The target is a YlxR family protein from an Actinomycetota bacterium.

Target sequence: MLKKEPIRTCVGCRQKKPKTKLVRIVKEHKEVIIDDTGKKSGRGAYICLNEKCIEQALRSDSLSRALKCTFDEKTLAAELLKKAGHKNDQTSQGNG

Starting minibinder sequence: QEFYAYIKKEDDNKFVVSIDIDGVDHNLNAVIEDGKLKLTILNDDDKEVTVTLEGKIRAYQDKDGNYRFAGDLSEQEILDQMIALALQ

Co-folded model of the target and the binder:
Amino acid sequence: MLKKEPIRTCVGCRQKKPKTKLVRIVKEHKEVIIDDTGKKSGRGAYICLNEKCIEQALRSDSLSRALKCTFDEKTLAAELLKKAGHKNDQTSQGNG
Amino acid sequence: QEFYAYIKKEDDNKFVVSIDIDGVDHNLNAVIEDGKLKLTILNDDDKEVTVTLEGKIRAYQDKDGNYRFAGDLSEQEILDQMIALALQ
Repeated sequence: MLKKEPIRTCVGCRQKKPKTKLVRIVKEHKEVIIDDTGKKSGRGAYICLNEKCIEQALRSDSLSRALKCTFDEKTLAAELLKKAGHKNDQTSQGNG
Repeated sequence: QEFYAYIKKEDDNKFVVSIDIDGVDHNLNAVIEDGKLKLTILNDDDKEVTVTLEGKIRAYQDKDGNYRFAGDLSEQEILDQMIALALQ
């Protein structure tokens, strides 16, 4: 098996996946944000971009524990859910 | 339990290092200047910490195309420094 993209664990479902299949959440200057680049410095956590994993992570405080900080998890979860909905809509609606 | 650094080249002398430590991902910036490896991370206190490793260190690609750092320090010694920096 060839070594390719690194494998990370989703904090929601706990499954191991290539990091390119996950969304990185990072703590940056007292804020917790979605790291669209995958390059932001510091401590990060990974999650699948779907309702099940996002809701599980919120229910279990998995992001707060992984990032070692308290933050508005519900607002971040809402942002992730919106992003998950746009991804699905993009596939369904054929927006070019 | 082995730790592994994934190194991605960003520019001629600049790299992003990603290390999974106990299920937590840590990203460091790496720059090679004048044969010296300089590592930078934003720590848990939101402070940017920089360490320049001793000795001459270069980046190279292995046969699978993965970037690695080595030189006067071994790959393991460099990895240990990255882990120490990430856990500050």

All structures and outcomes here come from computation, and no affinity has been measured.

The first candidate changes the binder's Y to H at position 6 and N to Q at position 27. The way I see it, the pair is a large loss for predicted binding. Y6 rests against target P6, while N27 lies against target R24 and hydrogen-bonds to G38, K40, S41 and G42. The longer glutamine may not fit that network, but no reliable complex emerges to check.

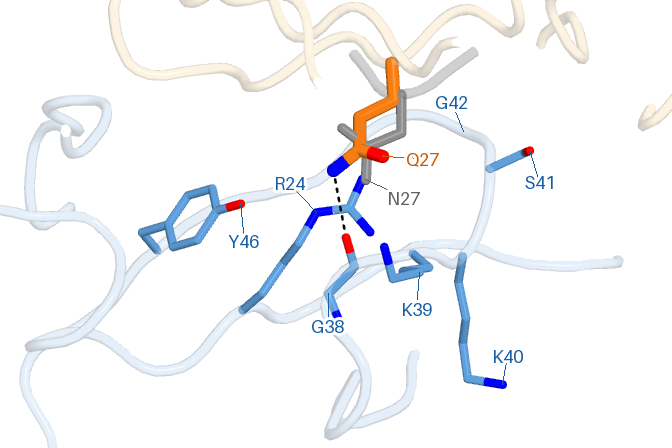
N to Q at position 27 near target R24 and G38 to G42, with the old side chain gray, the new one orange and target residues blue. Each close-up shows one of several predicted models, with close polar atoms joined by dashes; the text goes by what most predictions agree on, which may be fewer bonds.

With D to P at position 25 and L to V at position 42, the complex is likely far looser than with the incumbent, still the starting design. D25 forms salt bridges with target R8 and R24 and pairs its backbone with G44. Proline lacks both the charge and a backbone NH, which could explain why the binder cannot be placed with confidence.

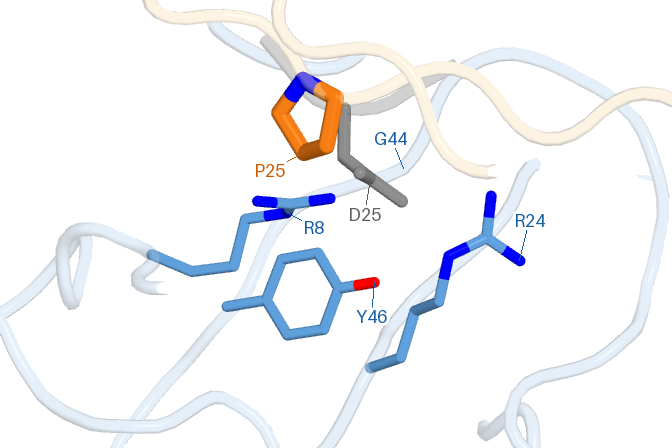
D to P at position 25, with target R8, R24, G44 and Y46.

Engineered into the incumbent, E to D at position 10 and D to E at position 44 sharply loosen predicted binding. Binder E10 pairs with target K39, and binder D44 with target R43. Both charges survive, so reach may matter, though the modelled complex is too uncertain to tell.

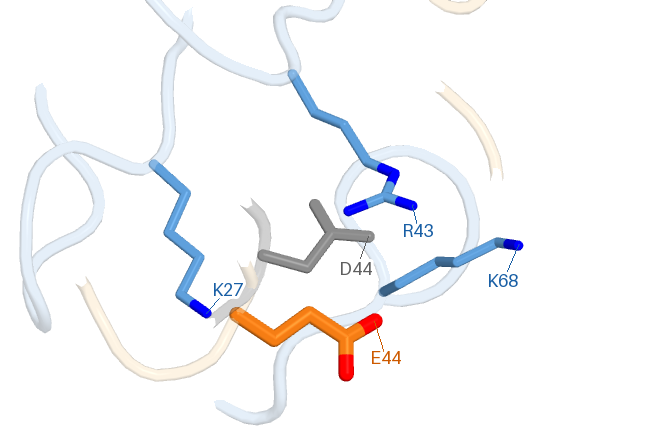
D to E at position 44, with target K27, R43 and K68.

With N to S at position 27 and L to K at position 42, the binder is predicted to bind much less tightly. Binder L42 sits against target E28, H29 and S41, and no dependable arrangement shows what lysine does there. Serine may be too short for the hydrogen bonds N27 makes.

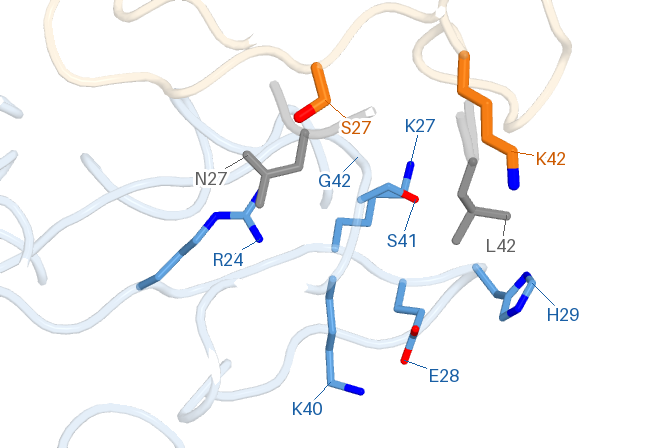
N to S at position 27 and L to K at position 42, with target R24, E28, H29 and S41.

Probably, H to E at position 26 and N to E at position 27 leave the binder holding on far more weakly, and the prediction settles on no clear complex. Binder H26 only grazes target G42 and R43, so I suspect position 27, where glutamate cannot donate hydrogen bonds as an amide does.

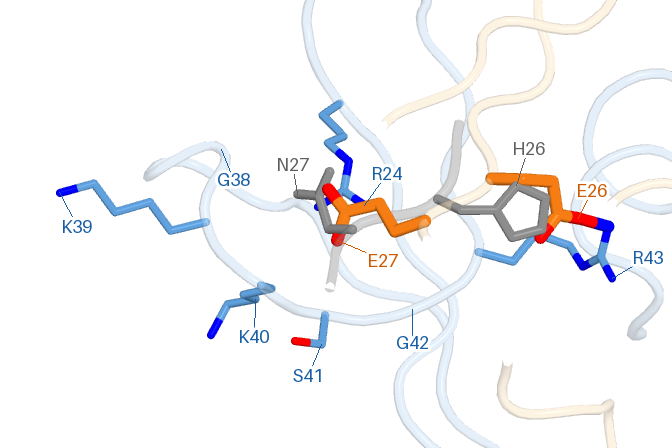
H to E at position 26 and N to E at position 27, with target R24 and G38 to R43.

I read H to W at position 26 with I to S at position 41 as a heavy loss for predicted binding. Binder I41 covers target G42, and serine offers much less nonpolar surface. Without a trustworthy structure, I cannot separate that from the bulk of tryptophan.

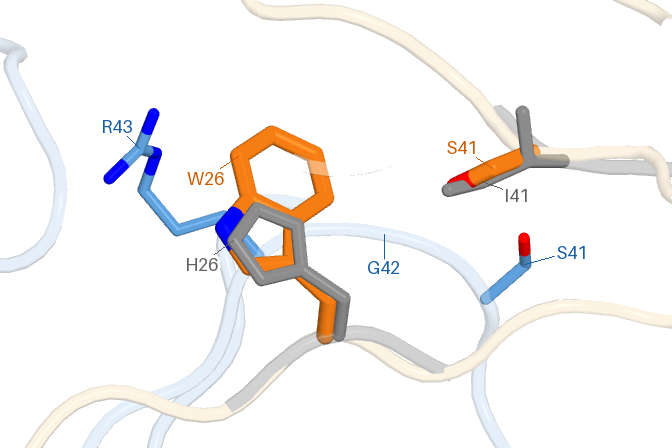
H to W at position 26 and I to S at position 41, with target S41, G42 and R43.

With D to N at position 25 and H to Y at position 26, the modelled complex is likely tighter than with the incumbent. Binder N25 gives up the salt bridges but hydrogen-bonds to target R24, keeps the G44 backbone pairing and still touches Y46. Binder Y26 lies against target R43 and hydrogen-bonds to it, and binder D20 picks up a salt bridge with R8. The new contacts plausibly outweigh those lost, and both changes carry forward.

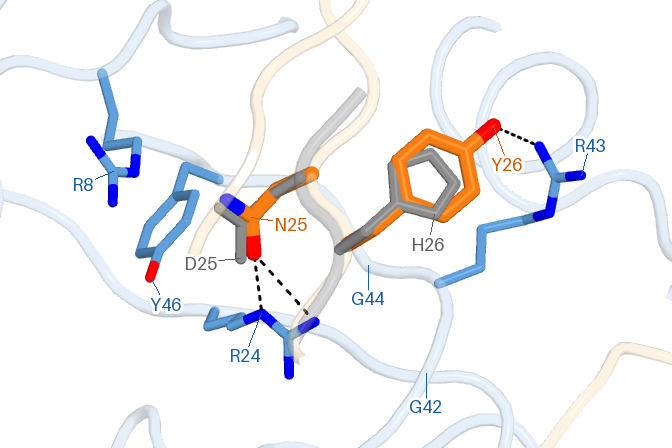
D to N at position 25 and H to Y at position 26, with target R8, R24, R43, G44 and Y46.

Put into this new incumbent, N to Q at position 25 and N to Y at position 27 greatly weaken predicted binding. Both asparagines belong to the binder strand that pairs with target G42 and G44. Larger side chains may crowd that pairing, although the binder's placement is unresolved.

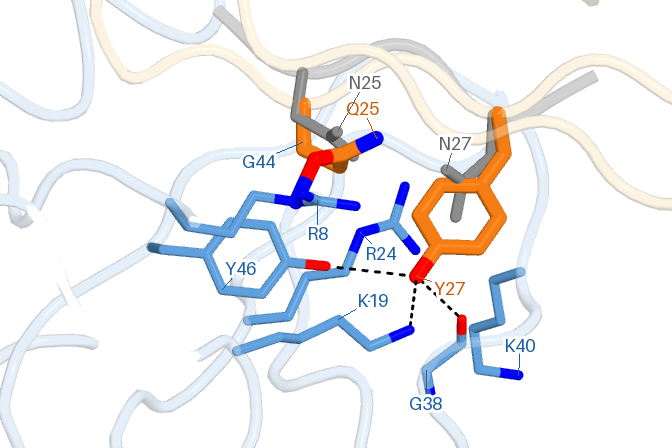
N to Q at position 25 and N to Y at position 27, with target R24, G38, K40, G44 and Y46.

With N to W at position 27 and D to L at position 46, the binder appears far weaker in the prediction, which yields no credible complex. Binder D46 forms a salt bridge with target K27 and hydrogen-bonds to the H29 and K30 backbone. A leucine side chain can do neither, and the N27 amide is gone too.

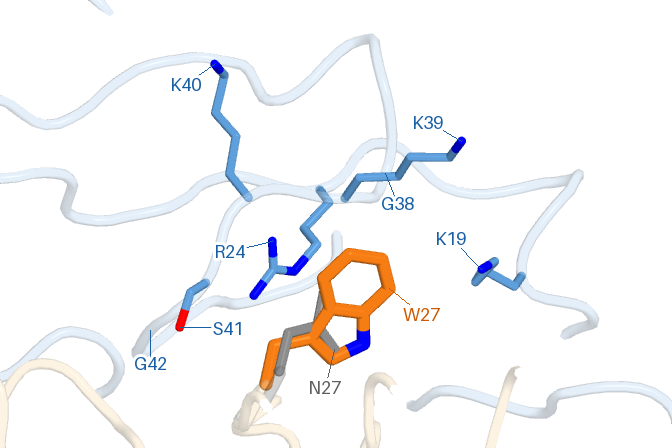
N to W at position 27, with target R24 and G38 to G42.

V to Y at position 24 and N to T at position 29 probably leave the binder with much lower computed affinity. Binder V24 nestles against target R43 and A66, whereas N29 hardly reaches S41. Tyrosine may be too large for that spot, but no firm structure confirms it.

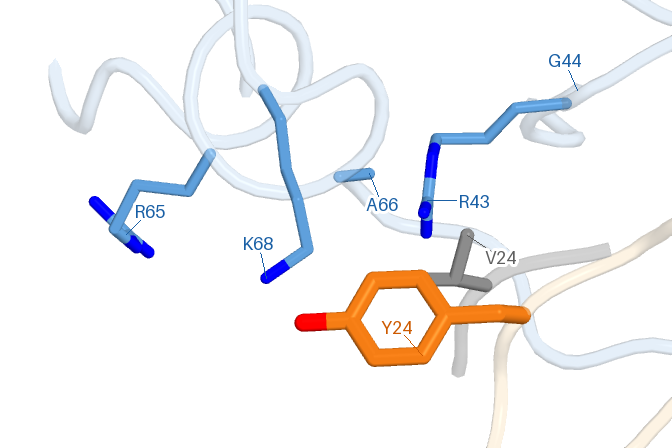
V to Y at position 24, with target R43, A66 and K68.

To my eye, E to K at position 10 with D to S at position 46 is a major loss for predicted binding. The complex is poorly defined, but the chemistry suggests a cause: a positive charge replaces the partner of target K39, and the acid beside target K27 disappears.

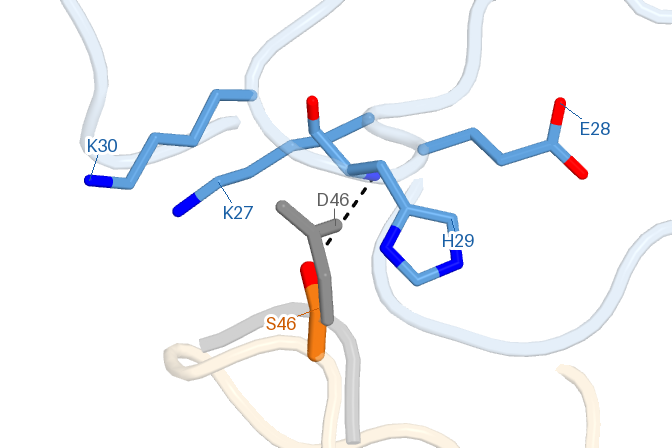
D to S at position 46, with target K27 to K30.

A binder bearing N to S at position 25 and N to W at position 27 is expected to form a far looser complex than the incumbent. No convincing fit is found. Both amides beside target R24 are removed, so their contributions cannot be separated.

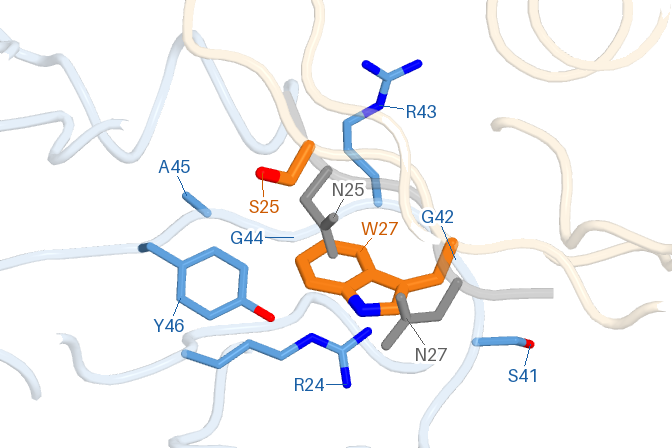
N to S at position 25 and N to W at position 27, with target R24, S41 to G44 and Y46.

Built into the incumbent, S to T at position 18 and L to Q at position 42 markedly loosen predicted binding. Binder T18 keeps the hydrogen bond to target R8. Binder Q42 holds S41 but loses leucine's contact with E28 and H29. The binder's D20 and D46 also lose their salt bridges to R8 and K27, so the cost may be spread around.

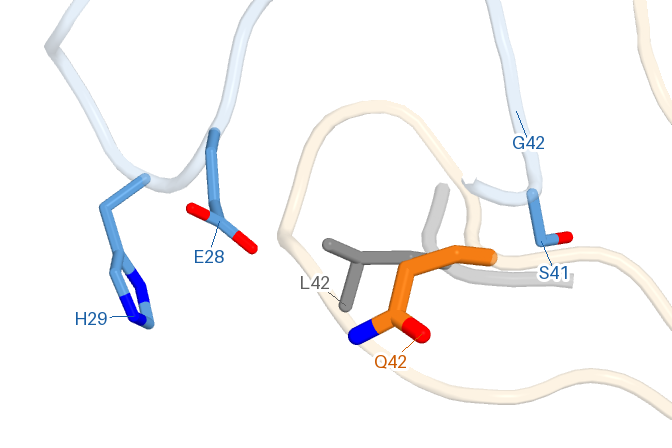
L to Q at position 42, with target E28, H29, S41 and G42.

With K to E at position 8 and L to I at position 42, the binder is predicted to bind more tightly. Binder K8 sits near the like charges of target K19 and K39, whereas E8 forms a salt bridge with K19. Binder I42 keeps only its S41 contacts, and D46 loses several of its own, so the charge reversal is the likelier source of the gain. Both changes join the incumbent.

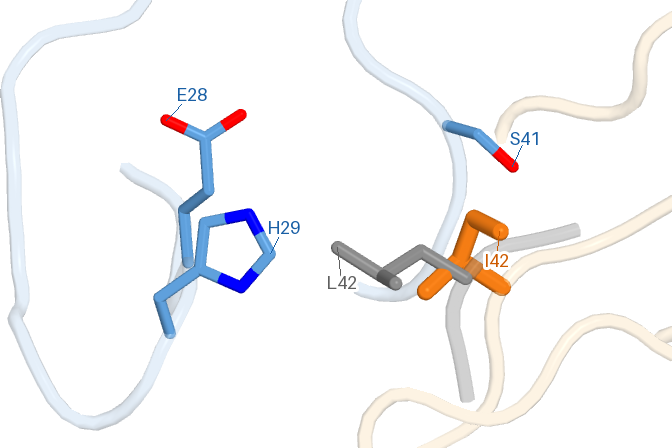
L to I at position 42, with target E28, H29 and S41.

Most likely, D to Q at position 20 and D to S at position 44 leave predicted binding far weaker. These binder acids pair with target R8 and R43. Neutralizing them may be why no well-defined complex remains.

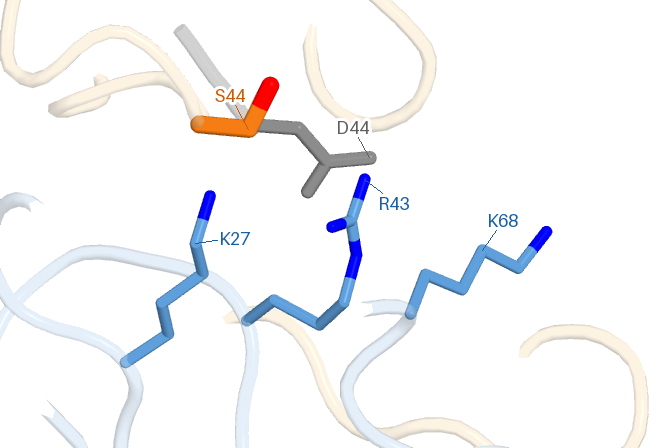
D to S at position 44, with target K27, R43 and K68.

As I see it, S to E at position 18 with Y to N at position 26 is a steep loss for predicted binding. Binder E18 gains salt bridges with target R8 and K19 and a hydrogen bond to Y46. However, N26 only brushes R43, and binder I41 comes off G42. Losing the tyrosine may cost more than the new charge pairs return.

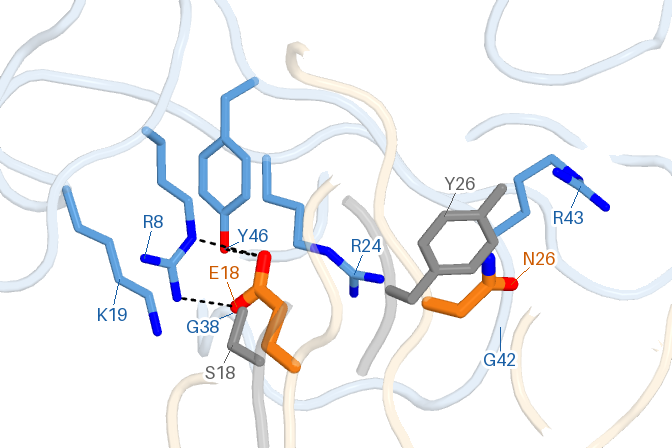
S to E at position 18 and Y to N at position 26, with target R8, K19, R43 and Y46.

With L to M at position 28 and I to R at position 42, the computed complex is likely tighter than with the incumbent. Binder R42 adds hydrogen bonds to the backbone of target K27 and S41 and lies along E28, while D46 regains contact with H29. M28 scarcely meets S41, so I lean toward the long, hydrogen-donating arginine as the cause. Both changes are kept.

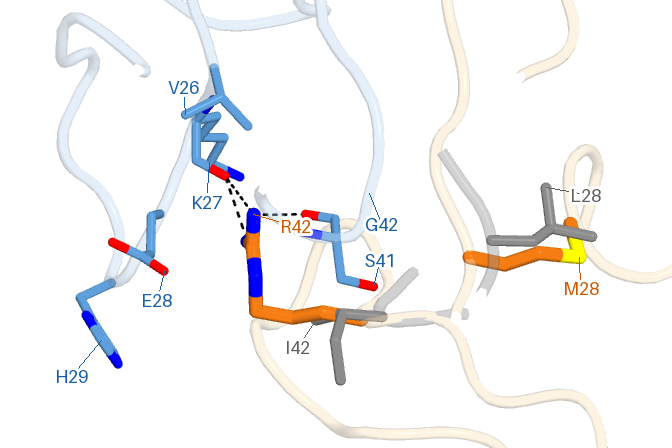
L to M at position 28 and I to R at position 42, with target V26 to H29 and S41.

Introduced into that incumbent, Y to S at position 6 and D to E at position 46 roughly preserve predicted binding. Binder S6 still touches target P6 and adds a hydrogen bond to R8. Binder E46 keeps the hydrogen bonds to the H29 and K30 backbone and also touches E28. Neither change is adopted.

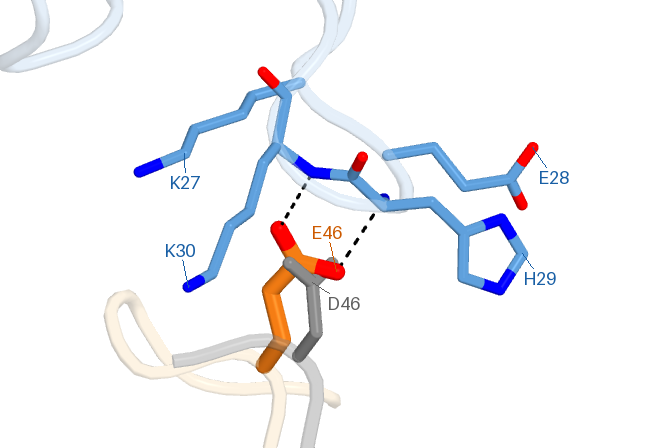
D to E at position 46, with target K27 to K30.

With D to N at position 20 and Q to M at position 61, the binder appears to bind less tightly in the model. Binder D20 now only skims target I7, R8 and T9, and N20 rests against R8. Position 61 makes no lasting target contact either way. The contacts do not explain the drop, and the incumbent stays.

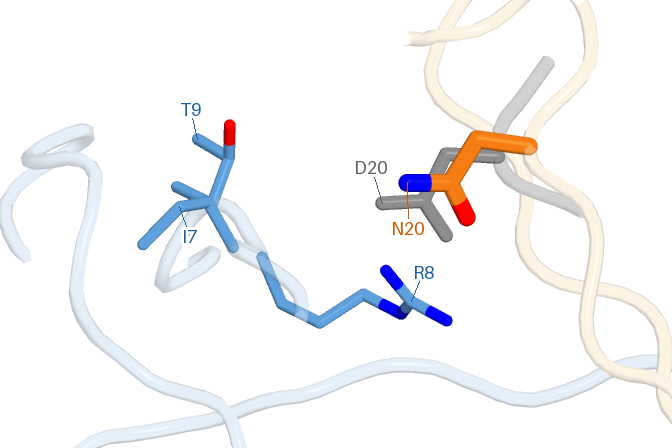
D to N at position 20, with target I7, R8 and T9.

The best design overall carries E8, N25, Y26, M28 and R42. It is predicted to bind far better than the start, with a confidently modelled interface.

Final sequence: QEFYAYIEKEDDNKFVVSIDIDGVNYNMNAVIEDGKLKLTIRNDDDKEVTVTLEGKIRAYQDKDGNYRFAGDLSEQEILDQMIALALQ

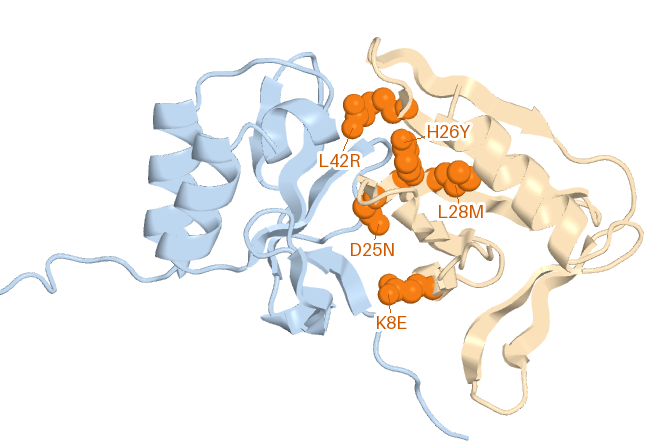
The final complex, with the target pale blue, the binder pale orange and changed side chains as orange spheres.

The predictions favor a binder strand paired with target G42 and G44, carrying asparagines at positions 25 and 27 beside target R24 and a tyrosine at 26 against R43. They favor acids at binder positions 8, 10 and 44, facing target K19, K39 and R43, and either D or E at 46 for the H29 and K30 backbone. Arginine suits position 42, with compact nonpolar residues at 24 and 41.

They disfavor replacing N27, putting proline in the pairing strand, adding bulk at 24 and placing lysine near the target's lysines. Extra salt bridges alone do not guarantee a predicted gain. Since every candidate combines changes, each single-position preference remains an inference.